# Mutating a minibinder against MarR

The target is the DNA-binding transcriptional repressor MarR from the Bacteroidota/Chlorobiota group.

Target sequence: MFSMKTSENIISDYFSNLEFTLKSYKKHLSSIFDKSSILITPDQWQVLDIIVNHKDIKYSEIAVISGKDIASVNRIIDLLNQKGYVSRQTDPNNRRRVILGVSNDGVKIHKRAGELINIESKKLLDGFKEKRIIKAGKDV

Starting binder sequence: QSLLYDLVLEALFDDYDEEGREASRAYLRAQGYTDDAIYGNGDPPEYNEMYDQVAERFLAWAEREGIPLSADNVDEAARRFKEAEKAAQ

Modelled complex:
């Protein structure tokens, strides 16, 4: 019974479609990364990108900028550290402060993955113009 | 080396909705991880070897179920695994 939608239901469906599209796009990027021997996920790249672009950033600020909860941010930073892309150092004068850095390998993988993301994002934008993928928002 | 393991971790622990996030937190608490590490109240966050232990249990479970894990099915497989883990507790 789809014809019974209210404006609230139409808005909720719009956001559900955006969420599905984002998940599908991230799966596509993961496939491209794997084929290119880029052994980080798009979510890991997003966190790495934030660290590259924000000196002295805190875990909580990464969570806000990325839209990820703090547990996910913690896990991702642990993985990036294990891969040798991100360094962590506790401030000896304030053990609640963690100093995050990016290694030379981290800079290289950030650039390589970023170039592929730019290519795929351009393809998505071109497809969006031609197919009007977010038509549901237009019909509200 | 491949991305499959990282995708497994994301499927098990990284959720976009509150229901999924609460399930991930429940797993971390059940494995003895502190709230300081889970929520960032402690700084620096503690490494939690439990991520690897849960992932290894999931991989063993998927093998027993005959599920060839991939990017396309890992989210649904993780959901089924979490249901099976709850039933076993």
């Amino acid at each position: 019974m789809f014809s019974m939608k209210t404006s609230e239901n139409i808005i909720s469906d719009y956001f559900s479609n955006l969420e599905f599209t984002l998940k599908s796009y991230k799966k596509h990027l993961s496939s491209i990364f794997d084929k290119s021997s880029i052994l980080i996920t798009p979510d890991q790249w997003q966190v790495l990108d934030i660290i590259v672009n924000h000196k002295d950033i805190k875990y909580s600020e990464i969570a806000v900028i990325s839209g990820k909860d703090i547990a996910s941010v913690n896990r991702i930073i642990d993985l990036l550290n294990q891969k040798g892309y991100v360094s962590r150092q506790t401030d000896p004068n304030n053990r609640r402060r963690v100093i995050l850095g990016v290694s030379n390998d981290g800079v290289k993988i950030h650039k390589r993955a970023g170039e592929l993301i730019n290519i795929e994002s351009k393809k998505l934008l071109d497809g969006f113009k031609e197919k009007r993928i977010i038509k549901a928002g237009k019909d509200v | 080396q491949s991305l499959l393991y990282d995708l497994v971790l994301e499927a098990l622990f990284d959720d976009y909705d509150e229901e999924g996030r609460e399930a991930s937190r429940a797993y971390l608490r059940a494995q003895g991880y502190t709230d300081d590490a889970i929520y960032g109240n402690g700084d620096p966050p503690e490494y939690n070897e439990m991520y690897d232990q849960v992932a290894e249990r999931f991989l063993a479970w998927a093998e027993r179920e005959g599920i060839p894990l991939s990017a396309d099915n890992v989210d649904e497989a993780a959901r089924r695994f979490k249901e099976a883990e709850k039933a076993a507790q």

Every structure and binding outcome described here comes from computation, not from measurement.

Step 1. Carrying E10D, the binder is predicted to interact with the target far more weakly than its parent, the starting design. Glu10, in binder helix 1, rests against target Thr41 and hydrogen-bonds to it, whereas the variant cannot be placed reliably on the target. Aspartate keeps the charge but is one methylene shorter, which suggests that reach matters here. Glu10 stays.

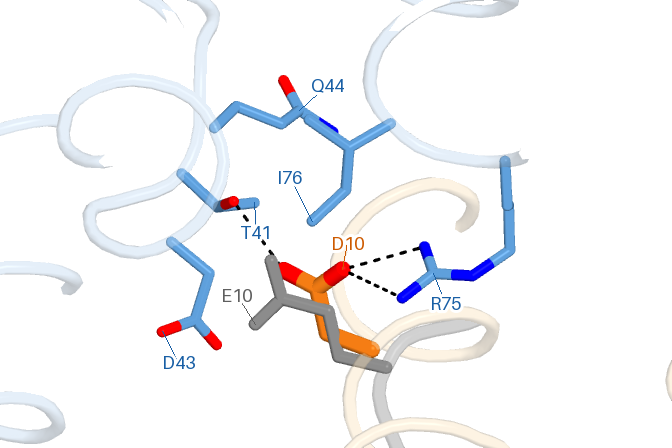
E10D, with the old side chain in gray, the new one in orange, and target residues including Thr41, Asp43 and Gln44 in blue. Dashes in these pictures mark polar contacts in a single prediction; a bond that most other predictions lack is treated as absent in the text.

Step 2. D6G+L9V likely disfavors complex formation by a wide margin. In the parent's helix 1, Asp6 hydrogen-bonds to target Gln44 and forms a salt bridge with target Lys83, while Leu9 lies against target Leu79. The variant has no dependable binding mode. Glycine removes the carboxylate, valine shortens the hydrophobic side chain, and both suit a helix less well, so either could be responsible. Neither is kept.

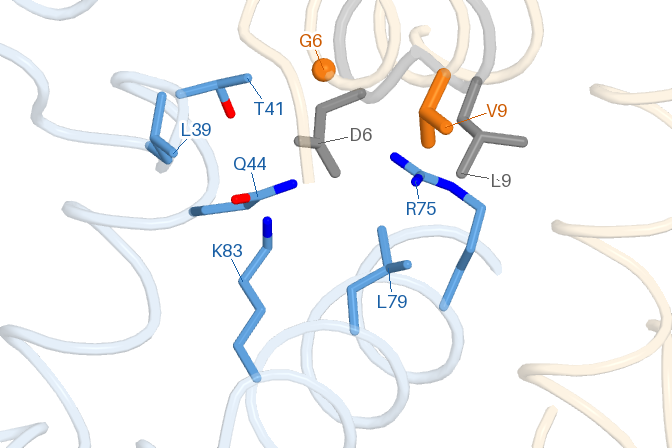
D6G+L9V laid onto the parent's pose, with target Gln44, Leu79 and Lys83.

Step 3. There is reason to expect that A71D makes binding much weaker. Binder Ala71, in a loop, only grazes target Lys27. An aspartate might seem a good partner for that lysine, yet no convincing complex emerges. So slight a contact does not explain the loss, and the parent is retained.

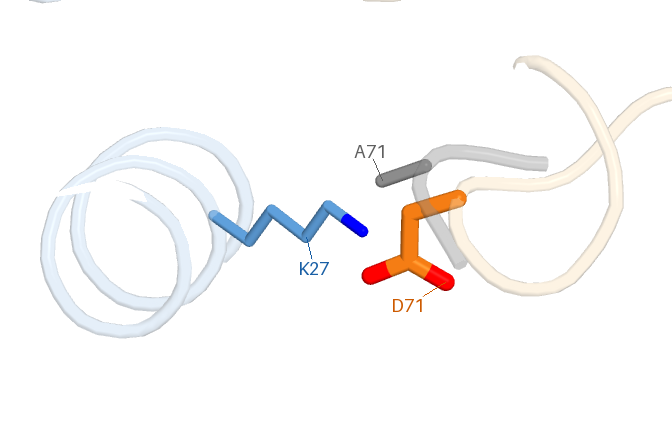
A71D laid onto the parent's pose, with target Lys27.

Step 4. Of the parent and the L3W+P44T variant, the better predicted binder is the parent, by far. Binder Leu3 nestles among target Ser30, Leu39, Ile40 and Thr41, and Pro44, in binder helix 4, touches target Val98. The variant's placement is uncertain. Tryptophan may be too bulky for the leucine's site, but its effect cannot be separated from the loss of proline. Both mutations are dropped.

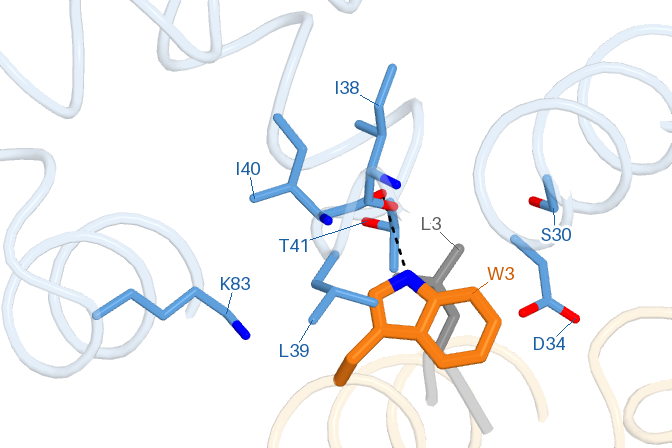
L3W with target Ser30, Leu39, Ile40 and Thr41.

Step 5. With N48L, the modelled interaction is stronger than the parent's. Asn48, in binder helix 4, hardly reaches target Asp78. Leucine packs against it, and the neighboring binder Tyr47 gains a hydrogen bond to the same aspartate. Leucine favors helices more than asparagine does, so it may steady this segment as well as add contact. The variant becomes the parent.

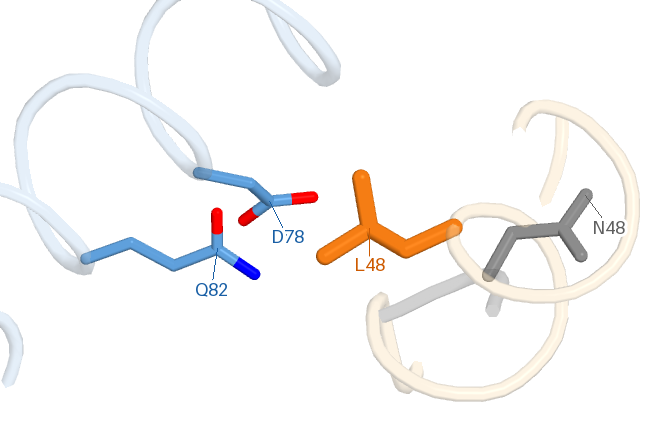
N48L with target Asp78 and Gln82.

Step 6. Y33F+Y47R is predicted to favor complex formation. Binder loop position 33 has no lasting target contact with either side chain. Binder Tyr47 lies against target Asn74 and Asp78 and hydrogen-bonds to the latter. Arginine instead forms a salt bridge with Asp78, despite the nearby positive charge of target Arg88. Binder Pro44 also comes to rest on Arg88, and binder Asp75 pairs with target Lys27. The bridge to Asp78 is a plausible cause, although neither mutation is tested alone. Both are carried forward.

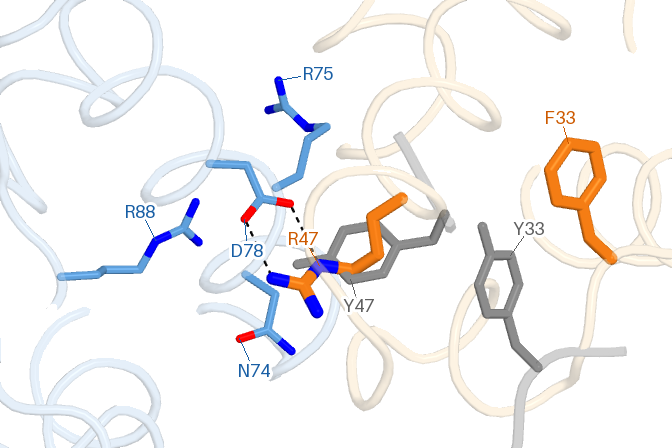
Y33F+Y47R with target Asn74, Arg75, Asp78 and Arg88.

Step 7. P45R can be expected to make binding much stronger. Pro45, in binder helix 4, touches target Tyr59 and Asn74 in the starting design, but it has no persistent contact in the current parent, and neither does arginine. The contacts therefore leave the gain unexplained, though an indirect effect on helix shape or overall charge is possible. This variant is the new parent.

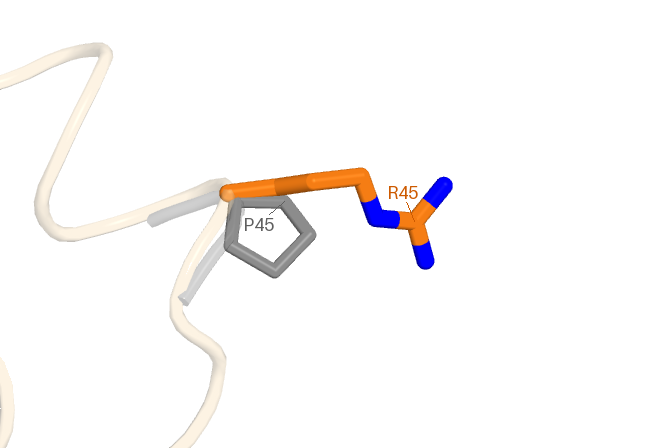
P45R, with no target residue near enough to be drawn.

Step 8. Between the parent and the D14Y+Y16Q variant, the parent is computed to bind better. Asp14, in a binder loop, sits near the like-charged target Asp43 but hydrogen-bonds to target Ser72 and forms a salt bridge with target Arg75. Tyrosine holds none of these contacts. At binder position 16, glutamine trades packing against target Lys23 for a hydrogen bond to target Glu19. That bond apparently fails to repay the combined losses, and the pair is discarded.

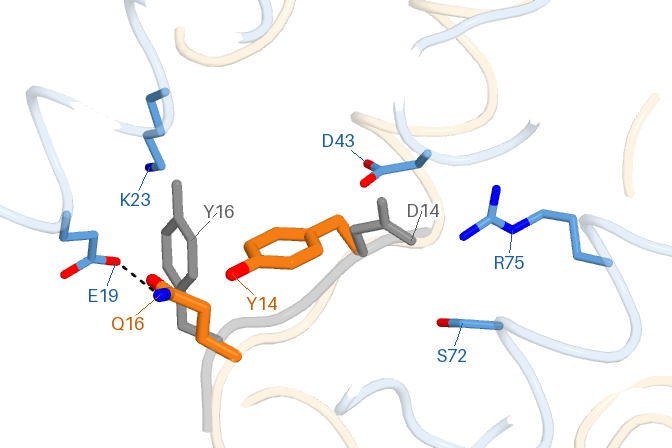
D14Y+Y16Q with target Glu19, Lys23, Asp43, Ser72 and Arg75.

Step 9. Carrying E10Y, the binder forms a far weaker predicted interaction than the parent does. Tyrosine removes a negative charge from beside target Asp43, against which it now packs and hydrogen-bonds, but it gives up target Thr41. New hydrogen bonds appear elsewhere, to target Lys26, Asp34 and Arg75, while binder Arg21 leaves target Asp69. As in step 1, the glutamate's fit to Thr41 seems valuable, here more so than relief of charge repulsion. The parent stands.

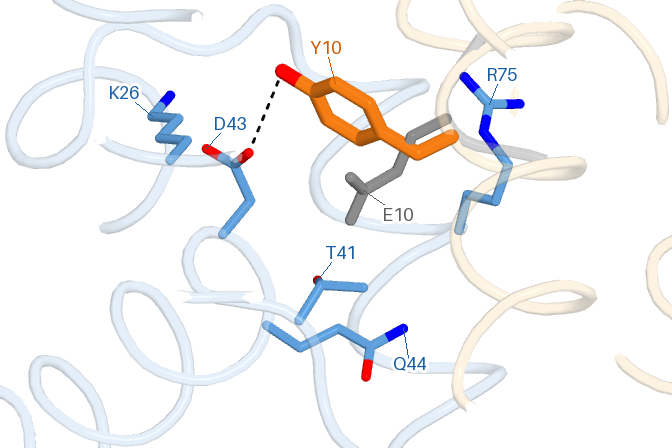
E10Y with target Lys26, Thr41, Asp43 and Arg75.

Step 10. Y39R likely leaves complex formation about unchanged. Tyrosine and arginine alike, at this position in binder helix 3, only brush target Ile70 and Ala71, which suggests a peripheral site. A new backbone hydrogen bond between binder Asp72 and target Lys27 brings no evident advantage, and the mutation is not adopted.

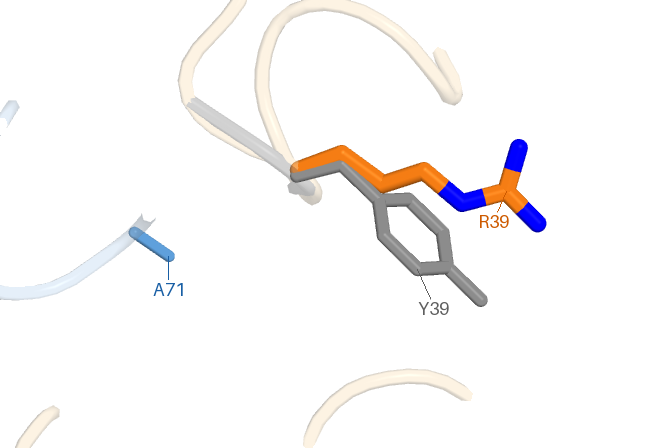
Y39R with target Ala71.

Step 11. There is reason to expect much weaker binding from Y16M+Y51D. Binder Met16 preserves the packing against target Lys23. Tyr51, in binder helix 4, lies across target Arg75 and Asp78 and hydrogen-bonds to Asp78, whereas aspartate offers only a salt bridge to Arg75. Binder Arg47 now sits near that arginine, and binder Pro44 loses target Arg88, although binder Arg25 pairs with target Asp69. Loss of the Tyr51 ring is a reasonable suspect, but it is not isolated. Neither mutation is kept.

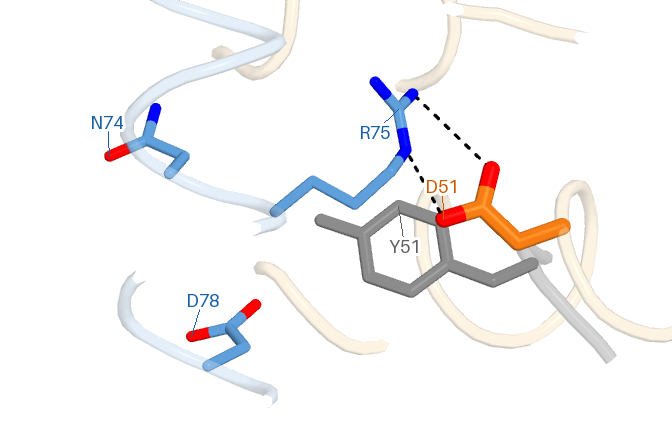
Y51D with target Asn74, Arg75 and Asp78.

Step 12. Of the parent and the F13W+D72Y variant, the parent is much the better predicted binder. Tryptophan at binder position 13 leans on target Arg75, as phenylalanine does. Binder loop residue Asp72 only skims target Lys27, while tyrosine spreads over target Lys27, His28 and Ser31. Binder Leu3 gains a backbone hydrogen bond to target Asp34, and binder Arg21 loses target Asp69. These contacts do not readily explain so large a decline, and added packing is evidently no guarantee of improvement. The parent is retained.

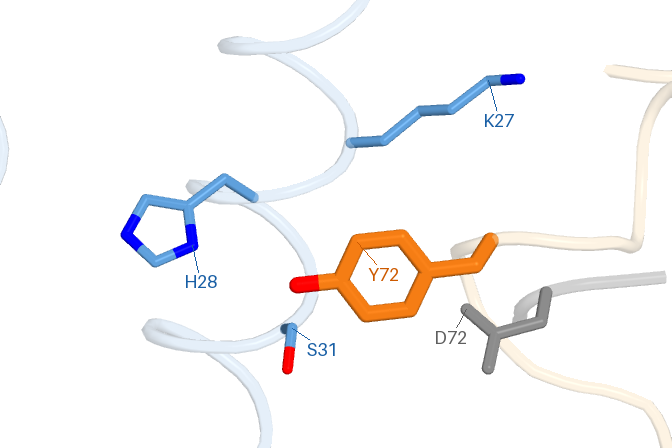
D72Y with target Lys27, His28 and Ser31.

Step 13. With E10V+Y51H, the computed interaction is far weaker than the parent's. The variant finds no reliable position on the target. Valine cannot reproduce the side-chain hydrogen bond from binder Glu10 to target Thr41, and histidine may not span target Arg75 and Asp78 as binder Tyr51 does. Either or both could account for the result, and both are dropped.

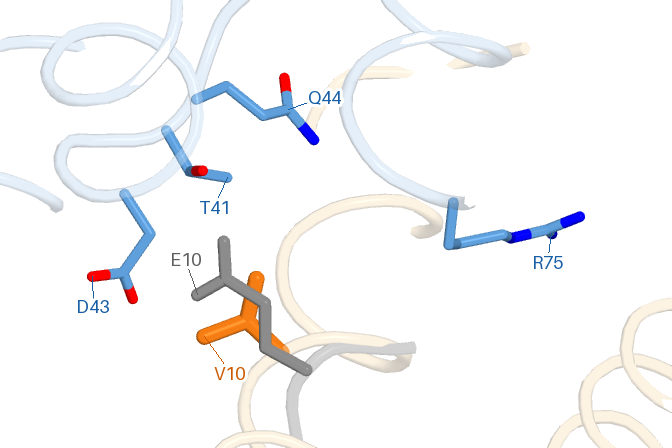
E10V with target Thr41, Asp43, Gln44 and Arg75.

Step 14. T34S+L48N is expected to disfavor complex formation. Binder loop position 34 makes no sustained contact before or after. Restoring asparagine at binder position 48 replaces packing against target Asp78 with a hydrogen bond to target Gln82, and binder Asp6 loses its bond to target Gln44. The result agrees with the preference for leucine in step 5, although T34S may contribute. The parent stays.

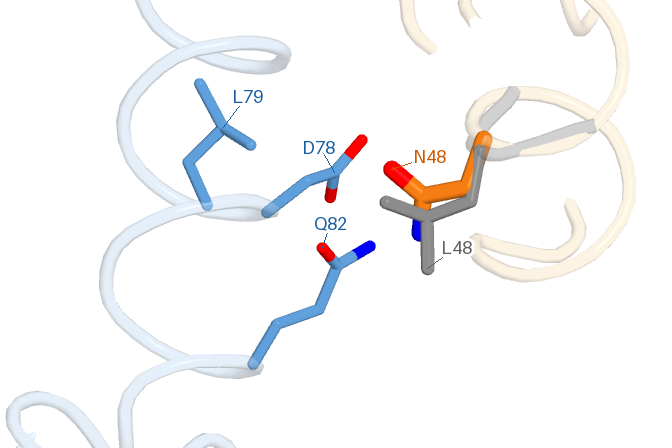
L48N with target Asp78, Leu79 and Gln82.

Step 15. The expectation for E10R+I38T is much weaker binding. Arginine at binder position 10 could in principle pair with target Asp43, but it scarcely meets it, and the hold on target Thr41 is gone. Position 38, in binder helix 3, stays in marginal contact with target Ala71. New contacts elsewhere with target Lys26, Asp69 and Gln82 do not compensate. The outcome fits a need for Glu10, though I38T is not tested alone, and the pair is rejected.

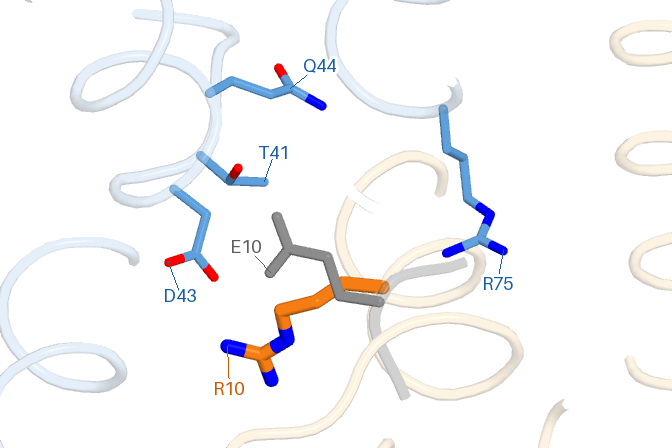
E10R with target Thr41, Asp43, Gln44 and Arg75.

Step 16. Between the parent and the S2F variant, the better predicted binder is the parent. Ser2, near the binder's N terminus, lightly touches target Asp34 and Leu39. Phenylalanine settles against Leu39 and makes a backbone hydrogen bond with Asp34, but binder Leu3 loses its contact with target Ser30. The ring may gain its place at its neighbor's expense, and it is not kept.

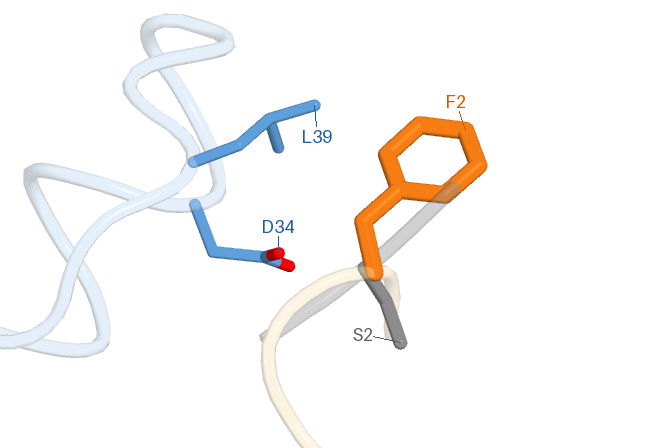
S2F with target Asp34 and Leu39.

The best design overall comes from step 7. It carries Y33F+P45R+Y47R+N48L and is predicted to bind far better than the starting design, with a confidently modelled interface.

Final binder sequence: QSLLYDLVLEALFDDYDEEGREASRAYLRAQGFTDDAIYGNGDPRERLEMYDQVAERFLAWAEREGIPLSADNVDEAARRFKEAEKAAQ

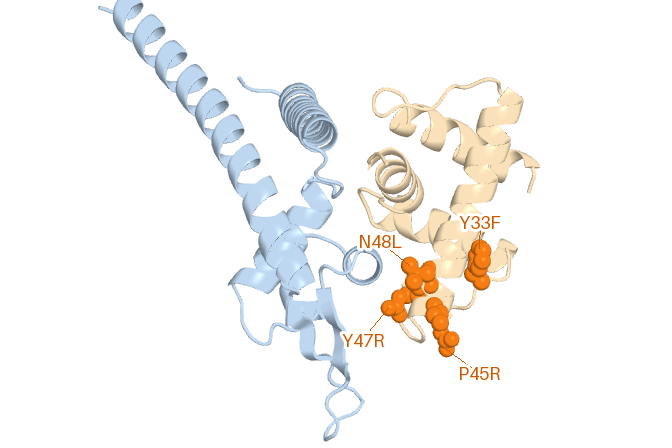
The whole final complex, with the target in pale blue, the binder in pale orange, and the side chains that differ from the start as orange spheres.

The predictions favor a binder that holds MarR mainly through helices 1 and 4. In helix 1, the clearest preference is for Glu10, which reaches target Thr41. Shorter and aromatic replacements fare badly alone, as do branched and positive ones in pairs. Paired mutations also support, less directly, aliphatic Leu3 and Leu9 against target Leu39, Ile40 and Leu79, along with acidic Asp6 for target Gln44 and Lys83. In the following loop, they support acidic Asp14 for target Ser72 and Arg75.

In helix 4, the favored arrangement surrounds target Asp78 with positive Arg47, hydrophobic Leu48 and aromatic, hydrogen-bonding Tyr51. Arginine is strongly preferred to proline at binder position 45, even without a steady contact. The predictions argue against aspartate at binder position 71, against a bulky ring at position 2 and, more tentatively, against larger aromatics at positions 3, 13 and 72. They also discourage giving up the contact with target Thr41 merely to relieve the like charge beside target Asp43.